Side-chain requirements of a minibinder against a bacterial PIN domain

The surface that the binder covers on its target, a bacterial PIN domain-containing protein, is formed by helices and adjoining loops, and mixes leucine, valine and alanine with acidic and other polar residues. All structures and changes in binding described here are computed predictions, not laboratory measurements.

Target sequence: MRIYADTSVFGGLFDPEFAHASQALFEEFESGRFVLVTSALVEAEIEPAPEAVRAAFFHHTAEAEIALVDGKVLLLQQAYLQAGVVTTKSTDDALHVAMATVSACELIVSWNFKHIVHFDKIPKYNAVNTLQGYGPIGIFSPLEVIRYDNEP

Starting binder of 63 residues: QEEEIIEIIKNLLKNGLGSWLVYFAKRQLELGNEDDEVVRLFLRVLAANDDDDDDDFWFRFRR

Co-folded model of the target and the binder:
């Protein structure tokens, strides 16, 4: 299962609220349960981040797929904006959804509840994806995809 | 659909939303990927703007 992780998942390693779940998610990638996909967009967003965040990104993506931004991604981002799924203030967040969709990932994982893992927006993203000729994509937080080993 | 992509690029740069694109293009050029569609169209947008008004933006890209 190929899962796209946005910038927030990497930054979450250093946020006490999200750190446990982000770490558990990267352990699922390391074990081979999931295949990590990220992108040139995440690399660009990480570049001005603190050194610890940059180091974690390069460590976890050393053997990961890094999707490039192509024209189809930009066209799909524009379609999200034109359909009113996002505003101009959040088009960069929607660009992650476009990256994952054009790369044919099965899922997105993100901590961005405002613009990505958002109950009202998820069906709108997938409606636009369908109209533009793409498949649907699952959109979840790390909490929803990690394994809880406390089960007997 | 190159004209649509060019218009998207112009709007990103005009609205100050293109810092990731500048980084992406520089990174692709460092890797020798000059033929990348988005990089090629980005450079065409910069070349057109060099004739019009924003020499500072073009100059910064080349640094």
């Amino acid at each position: 299962m190929r899962i796209y992780a946005d910038t927030s998942v990497f930054g979450g390693l250093f946020d006490p609220e999200f750190a446990h779940a982000s770490q558990a998610l990267f352990e699922e990638f390391e074990s081979g349960r999931f295949v990590l996909v990220t992108s040139a967009l995440v690399e660009a967003e990480i570049e001005p981040a603190p050194e610890a965040v940059r180091a974690a990104f390069f460590h976890h993506t050393a053997e990961a797929e890094i999707a490039l931004v192509d024209g189809k991604v930009l066209l799909l981002q524009q379609a999200y904006l034109q359909a009113g799924v996002v505003t101009t203030k959040s088009t960069d967040d929607a660009l992650h959804v476009a990256m994952a969709t054009v790369s044919a990932c099965e899922l997105i994982v993100s901590w961005n509840f405002k613009h990505i893992v958002h109950f009202d927006k998820i069906p709108k993203y997938n409606a636009v994806n369908t109209l533009q000729g793409y498949g649907p994509i699952g959109i979840f937080s790390p909490l929803e995809v990690i394994r809880y080993d406390n089960e007997p | 659909q190159e004209e649509e992509i060019i218009e998207i690029i112009k709007n990103l740069l005009k609205n100050g939303l293109g810092s990731w694109l500048v980084y992406f293009a520089k990174r692709q050029l460092e890797l020798g990927n000059e033929d990348d569609e988005v990089v090629r169209l980005f450079l065409r947008v910069l070349a057109a703007n060099d004739d019009d008004d924003d020499d500072d933006f073009w100059f910064r890209f080349r640094r």

The binder's first helix lies against target Leu74 and Leu75, while its second reaches from target Val69 to Glu43 and Glu47. Each step mutates the baseline, the best binder so far, which is initially the starting design.

The first step combines Gln1→Val, Tyr23→Asn and Glu37→Leu. Gln1 touches target Leu75, Tyr23 hydrogen-bonds to target Glu43 and rests on Ala44 and Glu47, and Glu37 bonds to the backbone of target Gly71. Predicted affinity decreases sharply, and no reliable pose emerges. Asparagine may be too short to replace tyrosine, and leucine's side chain cannot hydrogen-bond.

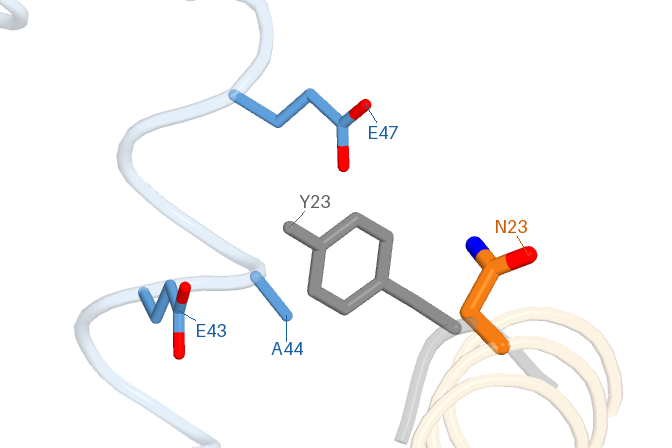
Tyr23→Asn, with the old side chain in gray, the new in orange, and target Glu43, Ala44 and Glu47 in blue. Only one of the repeated predictions is pictured each time, with dashes for its possible hydrogen bonds; some don't hold up in repeat predictions, and the text doesn't count them.

Ile8→Gln, Trp20→Ile and Phe24→Trp alter three hydrophobic contacts. Ile8 meets target Leu74, Leu75 and Gln78; Trp20 covers target Leu41, Val69, Leu74 and Leu95; Phe24 meets target Ala40, Leu68 and Val69. The variant is predicted to bind far worse. Its placement is uncertain, but the nonpolar fit is plausibly disrupted.

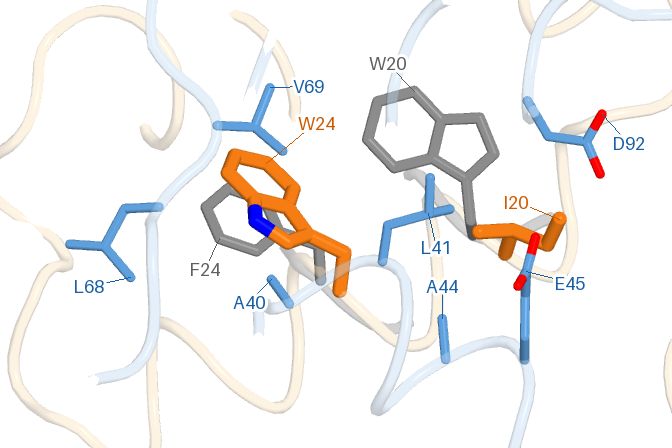
Trp20→Ile and Phe24→Trp beside target Ala40, Leu41, Leu68 and Val69.

Next come Gln1→Arg, Gln28→Pro and Val38→Ala, at residues that respectively touch target Leu75, graze Leu68, and lie against Asp70 and Leu74. Predicted binding is much weaker, with no dependable pose. Proline may distort the second helix, and alanine offers less packing surface.

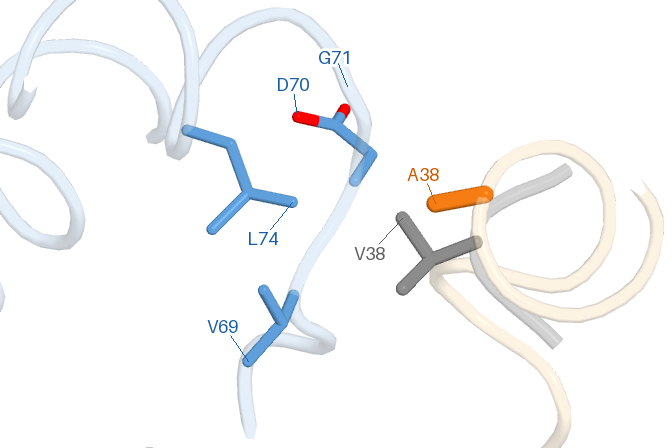
Val38→Ala, overlaid on the earlier pose, near target Asp70 and Leu74.

Ile8→Glu, Gln28→Phe and Asp36→Tyr replace the isoleucine on target Leu74 and Leu75 and two residues that skim target Leu68 and Val69. Predicted affinity falls steeply. The complex is poorly defined, though a charge against the leucines is probably costly.

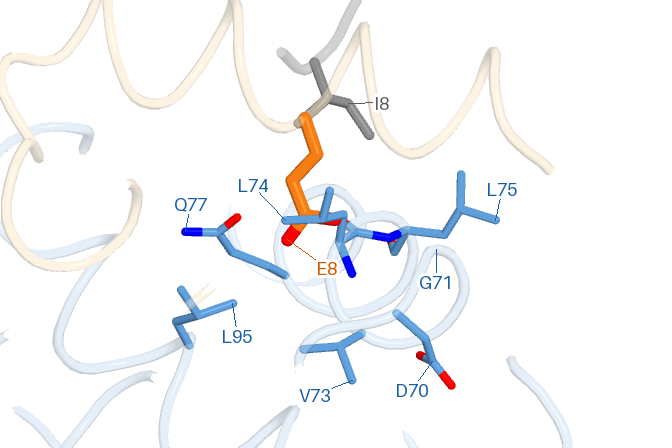
Ile8→Glu, overlaid on the earlier pose, near target Leu74 and Leu75.

Gln1→Met, Ile8→Tyr and Asp36→Phe revisit the contacts with these target leucines and Val69. This design is predicted to bind far more weakly and finds no clear position. A tyrosine ring may not fit the space that isoleucine fills.

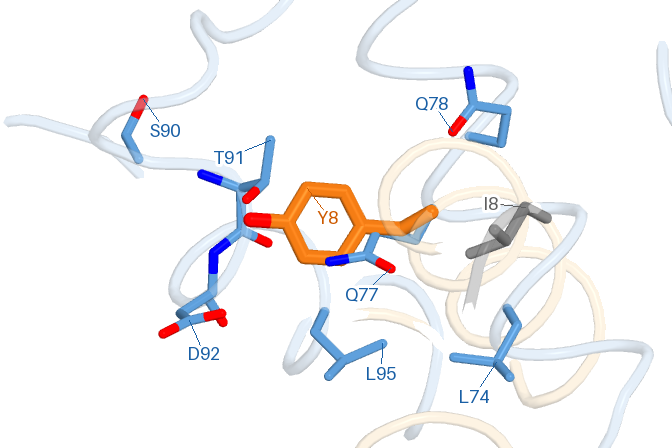
Ile8→Tyr, overlaid on the earlier pose, among target Leu74, Gln78 and Thr91.

In the step comprising Asn15→Asp, Leu21→Met and Phe24→Tyr, only Phe24 starts with steady contacts, to target Ala40, Leu68 and Val69. Predicted affinity increases greatly, and all three mutations enter the baseline. Tyr24 stays on target Ala40 and Val69 and hydrogen-bonds to the latter's backbone. Asp15 meets target Thr88, binder Ile9 reaches target Leu74, and Met21 makes no lasting contact. A hydroxyl that satisfies a loop's backbone is an attractive explanation, although it is not tested alone.

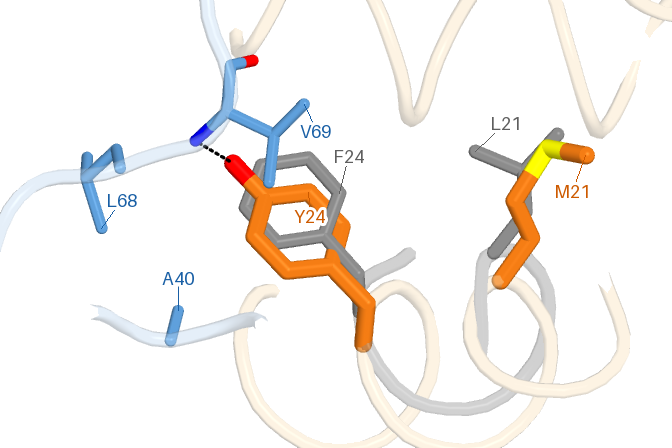
Phe24→Tyr and Leu21→Met with target Ala40, Leu68 and Val69.

Ile8→Ser, Tyr24→Ala and Asp36→Glu change the contact with the target leucines, the new tyrosine, and a light touch on target Leu68 and Val69. The result is predicted to bind much worse. No pose is trustworthy, but two smaller side chains probably leave hydrophobic surface uncovered.

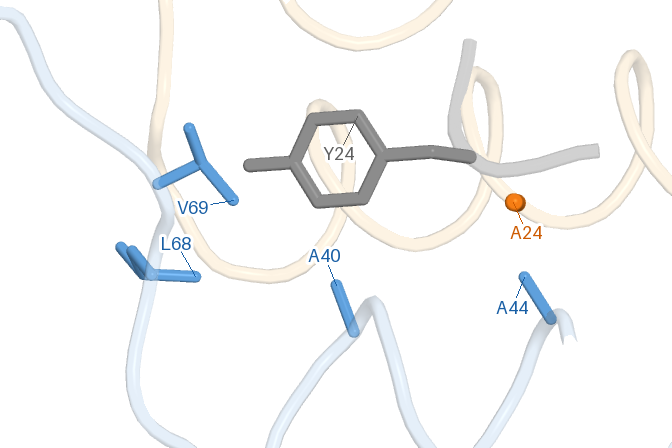
Tyr24→Ala facing target Ala40 and Val69.

Glu4→Gln and Ile8→Arg both affect residues resting on target Leu75. A large decrease in predicted affinity follows, without a settled pose. Charged arginine seems a poor partner for leucines, though the loss of Glu4 may contribute.

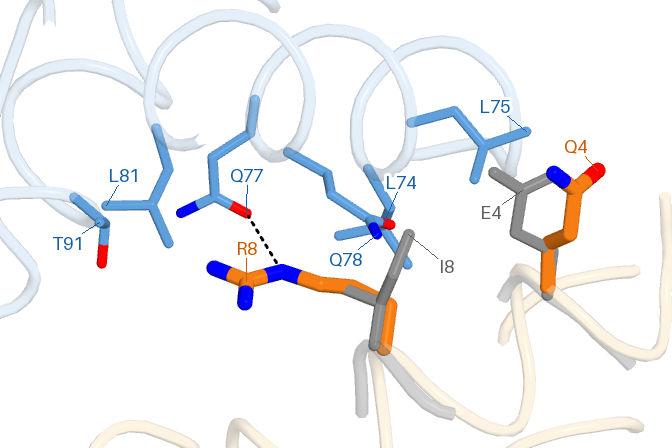
Ile8→Arg and Glu4→Gln along target Leu74, Leu75 and Gln78.

Ile5→Glu, Arg27→Lys and Glu37→Leu are tried together. Ile5 lies on target Gly71 and Leu75, Arg27 forms a salt bridge with target Glu43, and Glu37 bonds to target Gly71 near the like-charged Asp70. Modelled binding is far weaker, and the arrangement uncertain. Any relief of repulsion may be outweighed by charging position 5 or shortening the salt-bridge partner.

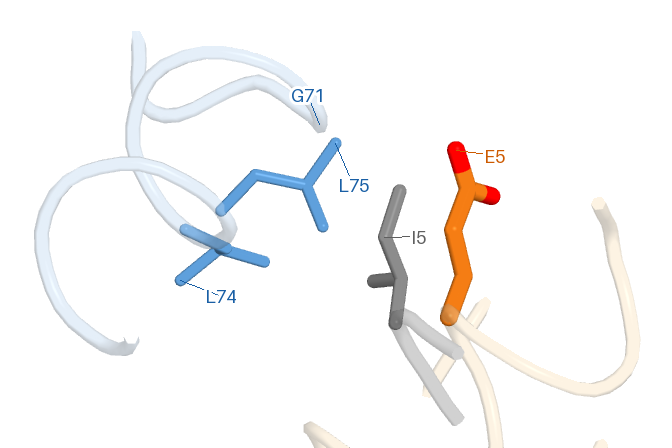
Ile5→Glu beside target Gly71, Leu74 and Leu75.

Ile5→Glu recurs with Leu17→Ile and Asp36→Gln; Leu17 leans on target Thr88, and Asp36 brushes target Leu68 and Val69. Predicted affinity again drops heavily, with no reliable complex. The shared glutamate is a reasonable suspect.

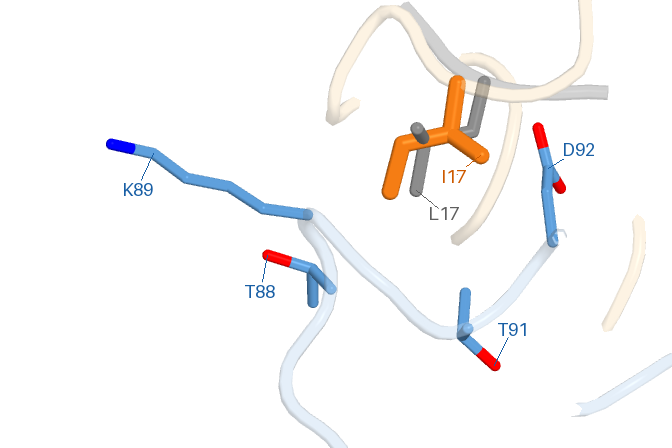
Leu17→Ile near target Thr88, Thr91 and Asp92.

Gly18→Tyr, Trp20→Met and Tyr23→His replace a glycine grazing target Asp92 and the rings on target Leu41 and Glu43, respectively. The variant is predicted to bind far worse and cannot be placed with confidence. Methionine and histidine probably cover less surface, while Tyr18 may crowd the interface.

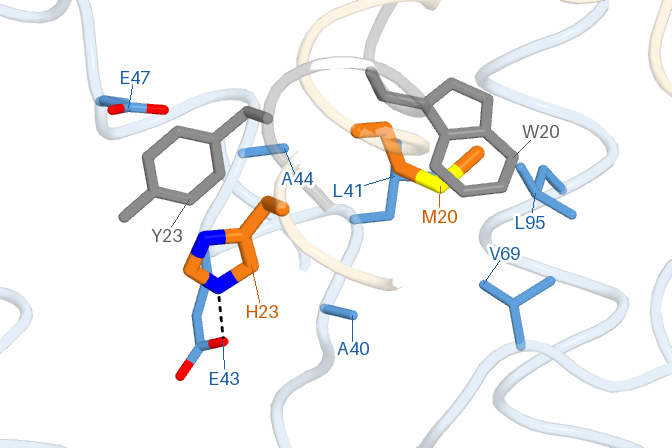
Trp20→Met and Tyr23→His with target Leu41, Glu43, Val69 and Leu95.

Gly18→Ala and Asp36→Gln modestly enlarge residues that only just reach the target, at Asp92 and at Leu68 and Val69. Predicted affinity decreases greatly, and the pose is unresolved. Such faint original contacts do not explain the loss.

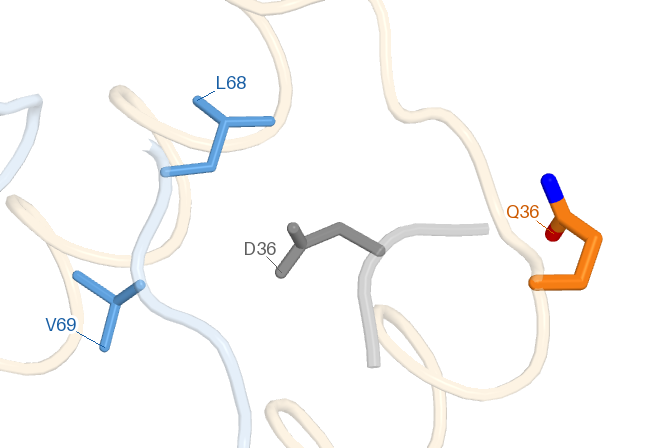
Asp36→Gln, overlaid on the earlier pose, beside target Leu68 and Val69.

Gln1→Trp, Glu4→Met and Ile5→Leu change three neighbours of target Leu75. This binder is predicted to bind much more weakly. Trp1 and Met4 still touch that leucine, but Leu5 trades it for target Leu74. The pose shifts and binder Trp20 loses target Leu74, suggesting that added hydrophobicity cannot compensate for disturbed packing.

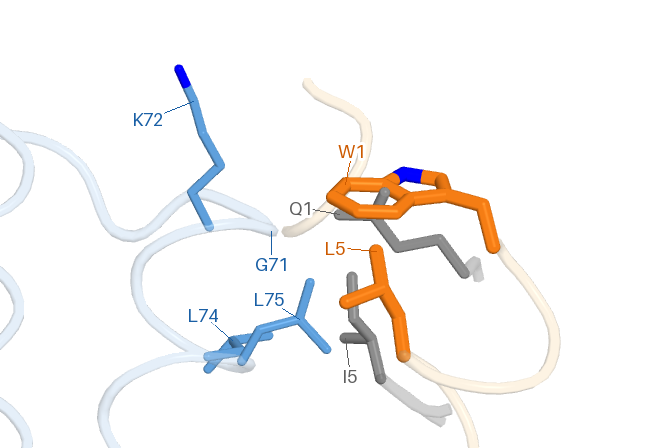
Ile5→Leu and Gln1→Trp against target Gly71, Leu74 and Leu75.

Leu17→Thr, Ser19→Gly and Asp36→Gln involve, respectively, a contact with target Thr88, no steady contact, and the light touch on target Leu68 and Val69. Predicted affinity is essentially unchanged, so the baseline stands. Gln36 hydrogen-bonds to the backbone of target Val69, but Thr17 only grazes the target and binder Tyr23 loses its bond to target Glu43, so gains and losses may cancel. Tolerance of Gln36 here points to Gly18→Ala as the likelier problem in the earlier pair.

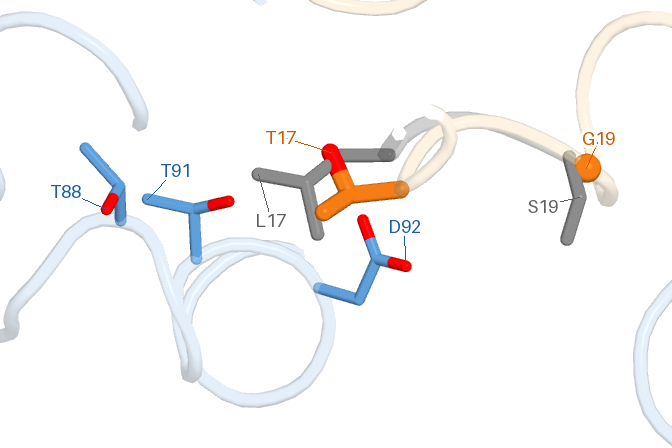
Leu17→Thr and Ser19→Gly near target Thr88, Thr91 and Asp92.

Asp36→Asn and Phe61→Leu pair the same loop position with a residue lacking steady target contact. The design is predicted to bind better and becomes the baseline. Asn36 hydrogen-bonds to the backbone of target Val69, and binder Val38 regains target Asp70 and Leu74, although binder Glu37 loses its backbone bond. Unlike aspartate, an amide can donate a hydrogen bond and brings no charge near target Asp70, which may explain the gain; Leu61 could also contribute.

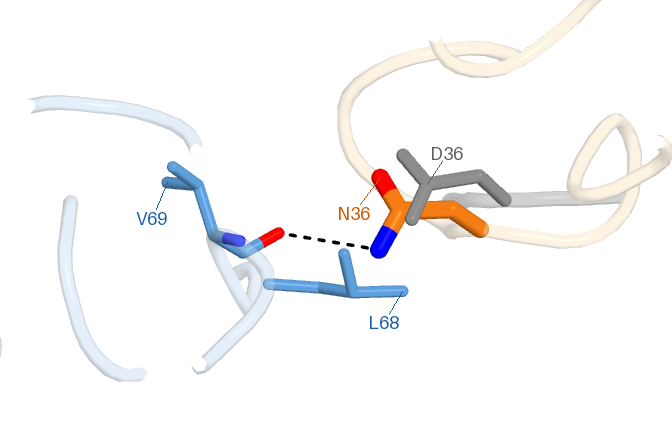
Asp36→Asn beside target Leu68 and Val69.

Ile8→Phe, Asp15→Phe and Tyr24→Ser alter the packing on the target leucines, a now faint contact with target Thr88, and the ring bonded to target Val69. Predicted binding is far worse, with no credible pose. Serine probably cannot span tyrosine's reach, and the phenylalanines may be too bulky.

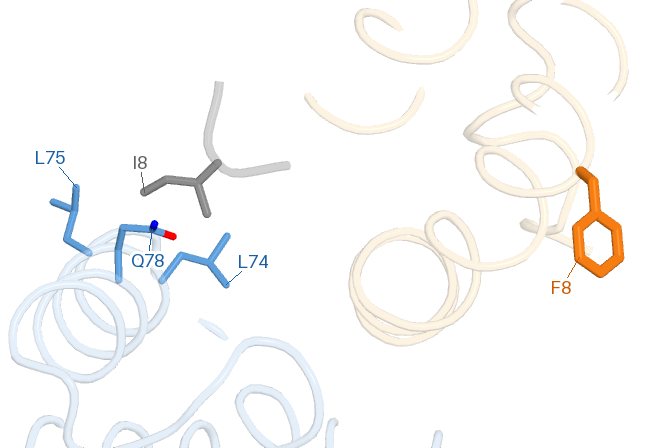
Ile8→Phe, overlaid on the earlier pose, against target Leu74, Leu75 and Gln78.

Gln1→Ser and Leu12→Arg replace a terminal residue currently without steady contact and a leucine skimming target Gln77 and Thr91. The variant is predicted to bind about as well and is not retained. Arg12 hydrogen-bonds to target Gln78 and rests on Thr91, while Ser1 brushes target Leu75, evidently without net benefit.

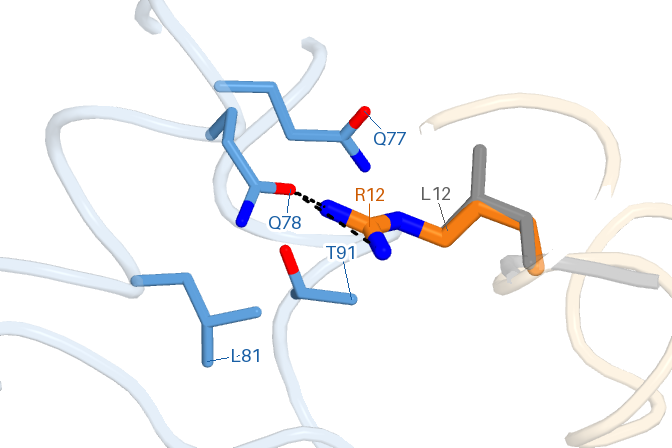
Leu12→Arg among target Gln77, Gln78, Leu81 and Thr91.

Leu17→Asp, Arg27→Tyr and Asn36→Glu change, in turn, the contact with target Thr88, the salt bridge to target Glu43 and the hydrogen bond to the backbone of target Val69. Predicted affinity decreases sharply, and the binder's position is left in doubt. Tyrosine cannot form the salt bridge, and the two new carboxylates may be repelled by target Asp92 and Asp70.

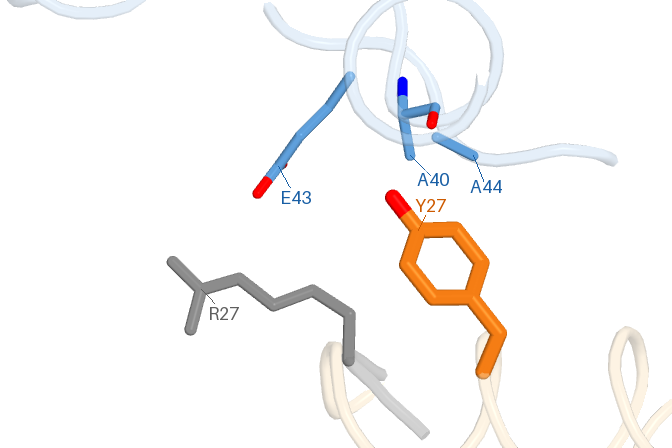
Arg27→Tyr, overlaid on the earlier pose, near target Ala40, Glu43 and Ala44.

Leu12→Arg is then combined with Leu17→Thr and Asp52→Pro. Leu12 grazes target Gln77 and Thr91, Leu17 rests on target Thr88, and Asp52 has no persistent partner on the target. This design is predicted to bind more tightly, and all three mutations are kept. Arg12 again bonds to target Gln78, Thr17 lightly touches target Thr88, Thr91 and Asp92, and Pro52 gains no steady contact. Polar residues may suit this polar edge, and proline may stiffen its loop. Since Arg12 and Thr17 each appear earlier in variants that only match the baseline, the contacts leave the cause open.

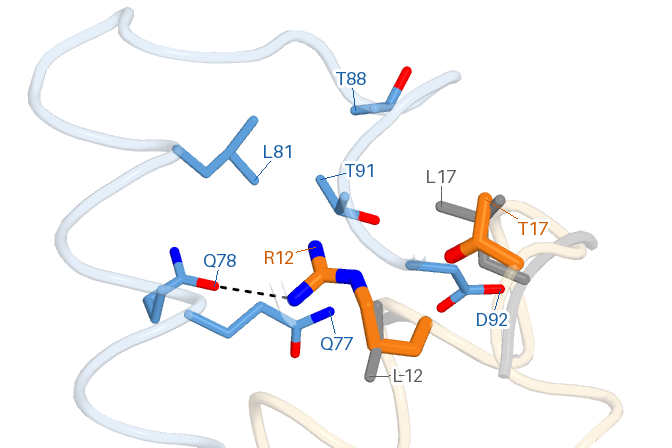
Leu12→Arg and Leu17→Thr with target Gln78, Thr88, Thr91 and Asp92.

This last variant is the best design overall. It carries Leu12→Arg, Asn15→Asp, Leu17→Thr, Leu21→Met, Phe24→Tyr, Asp36→Asn, Asp52→Pro and Phe61→Leu, has a confidently modelled interface, and is predicted to bind far better than the starting design.

Final binder: QEEEIIEIIKNRLKDGTGSWMVYYAKRQLELGNEDNEVVRLFLRVLAANDDPDDDDFWFRLRR

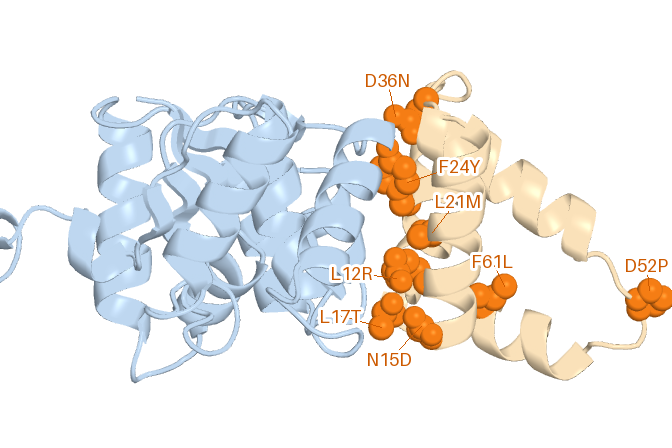
The final complex, with the target in pale blue, the binder in pale orange, and the side chains that differ from the start as orange spheres.

The predictions favor a closely fitted hydrophobic centre on this target. Binder Trp20 spreads its large ring over target Leu41, Val69, Leu74 and Leu95, while the branched aliphatic side chains of binder Ile5, Ile8, Ile9 and Val38 cover the patch around target Leu74 and Leu75. Around that centre they favor hydrogen-bond donors of the appropriate length: binder Tyr24 and Asn36 for the backbone of target Val69, binder Tyr23 and the positively charged Arg27 for target Glu43, and possibly binder Arg12 for target Gln78.

Because every step changes several residues, the preference at any one position remains an inference. With that limit, the predictions argue against a charge at binder positions 5 and 8, polar or aromatic replacements for Ile8, smaller side chains at 20, 23, 24 and 38, enlargement of Gly18, loss of Arg27, and acidic or aromatic residues at 36.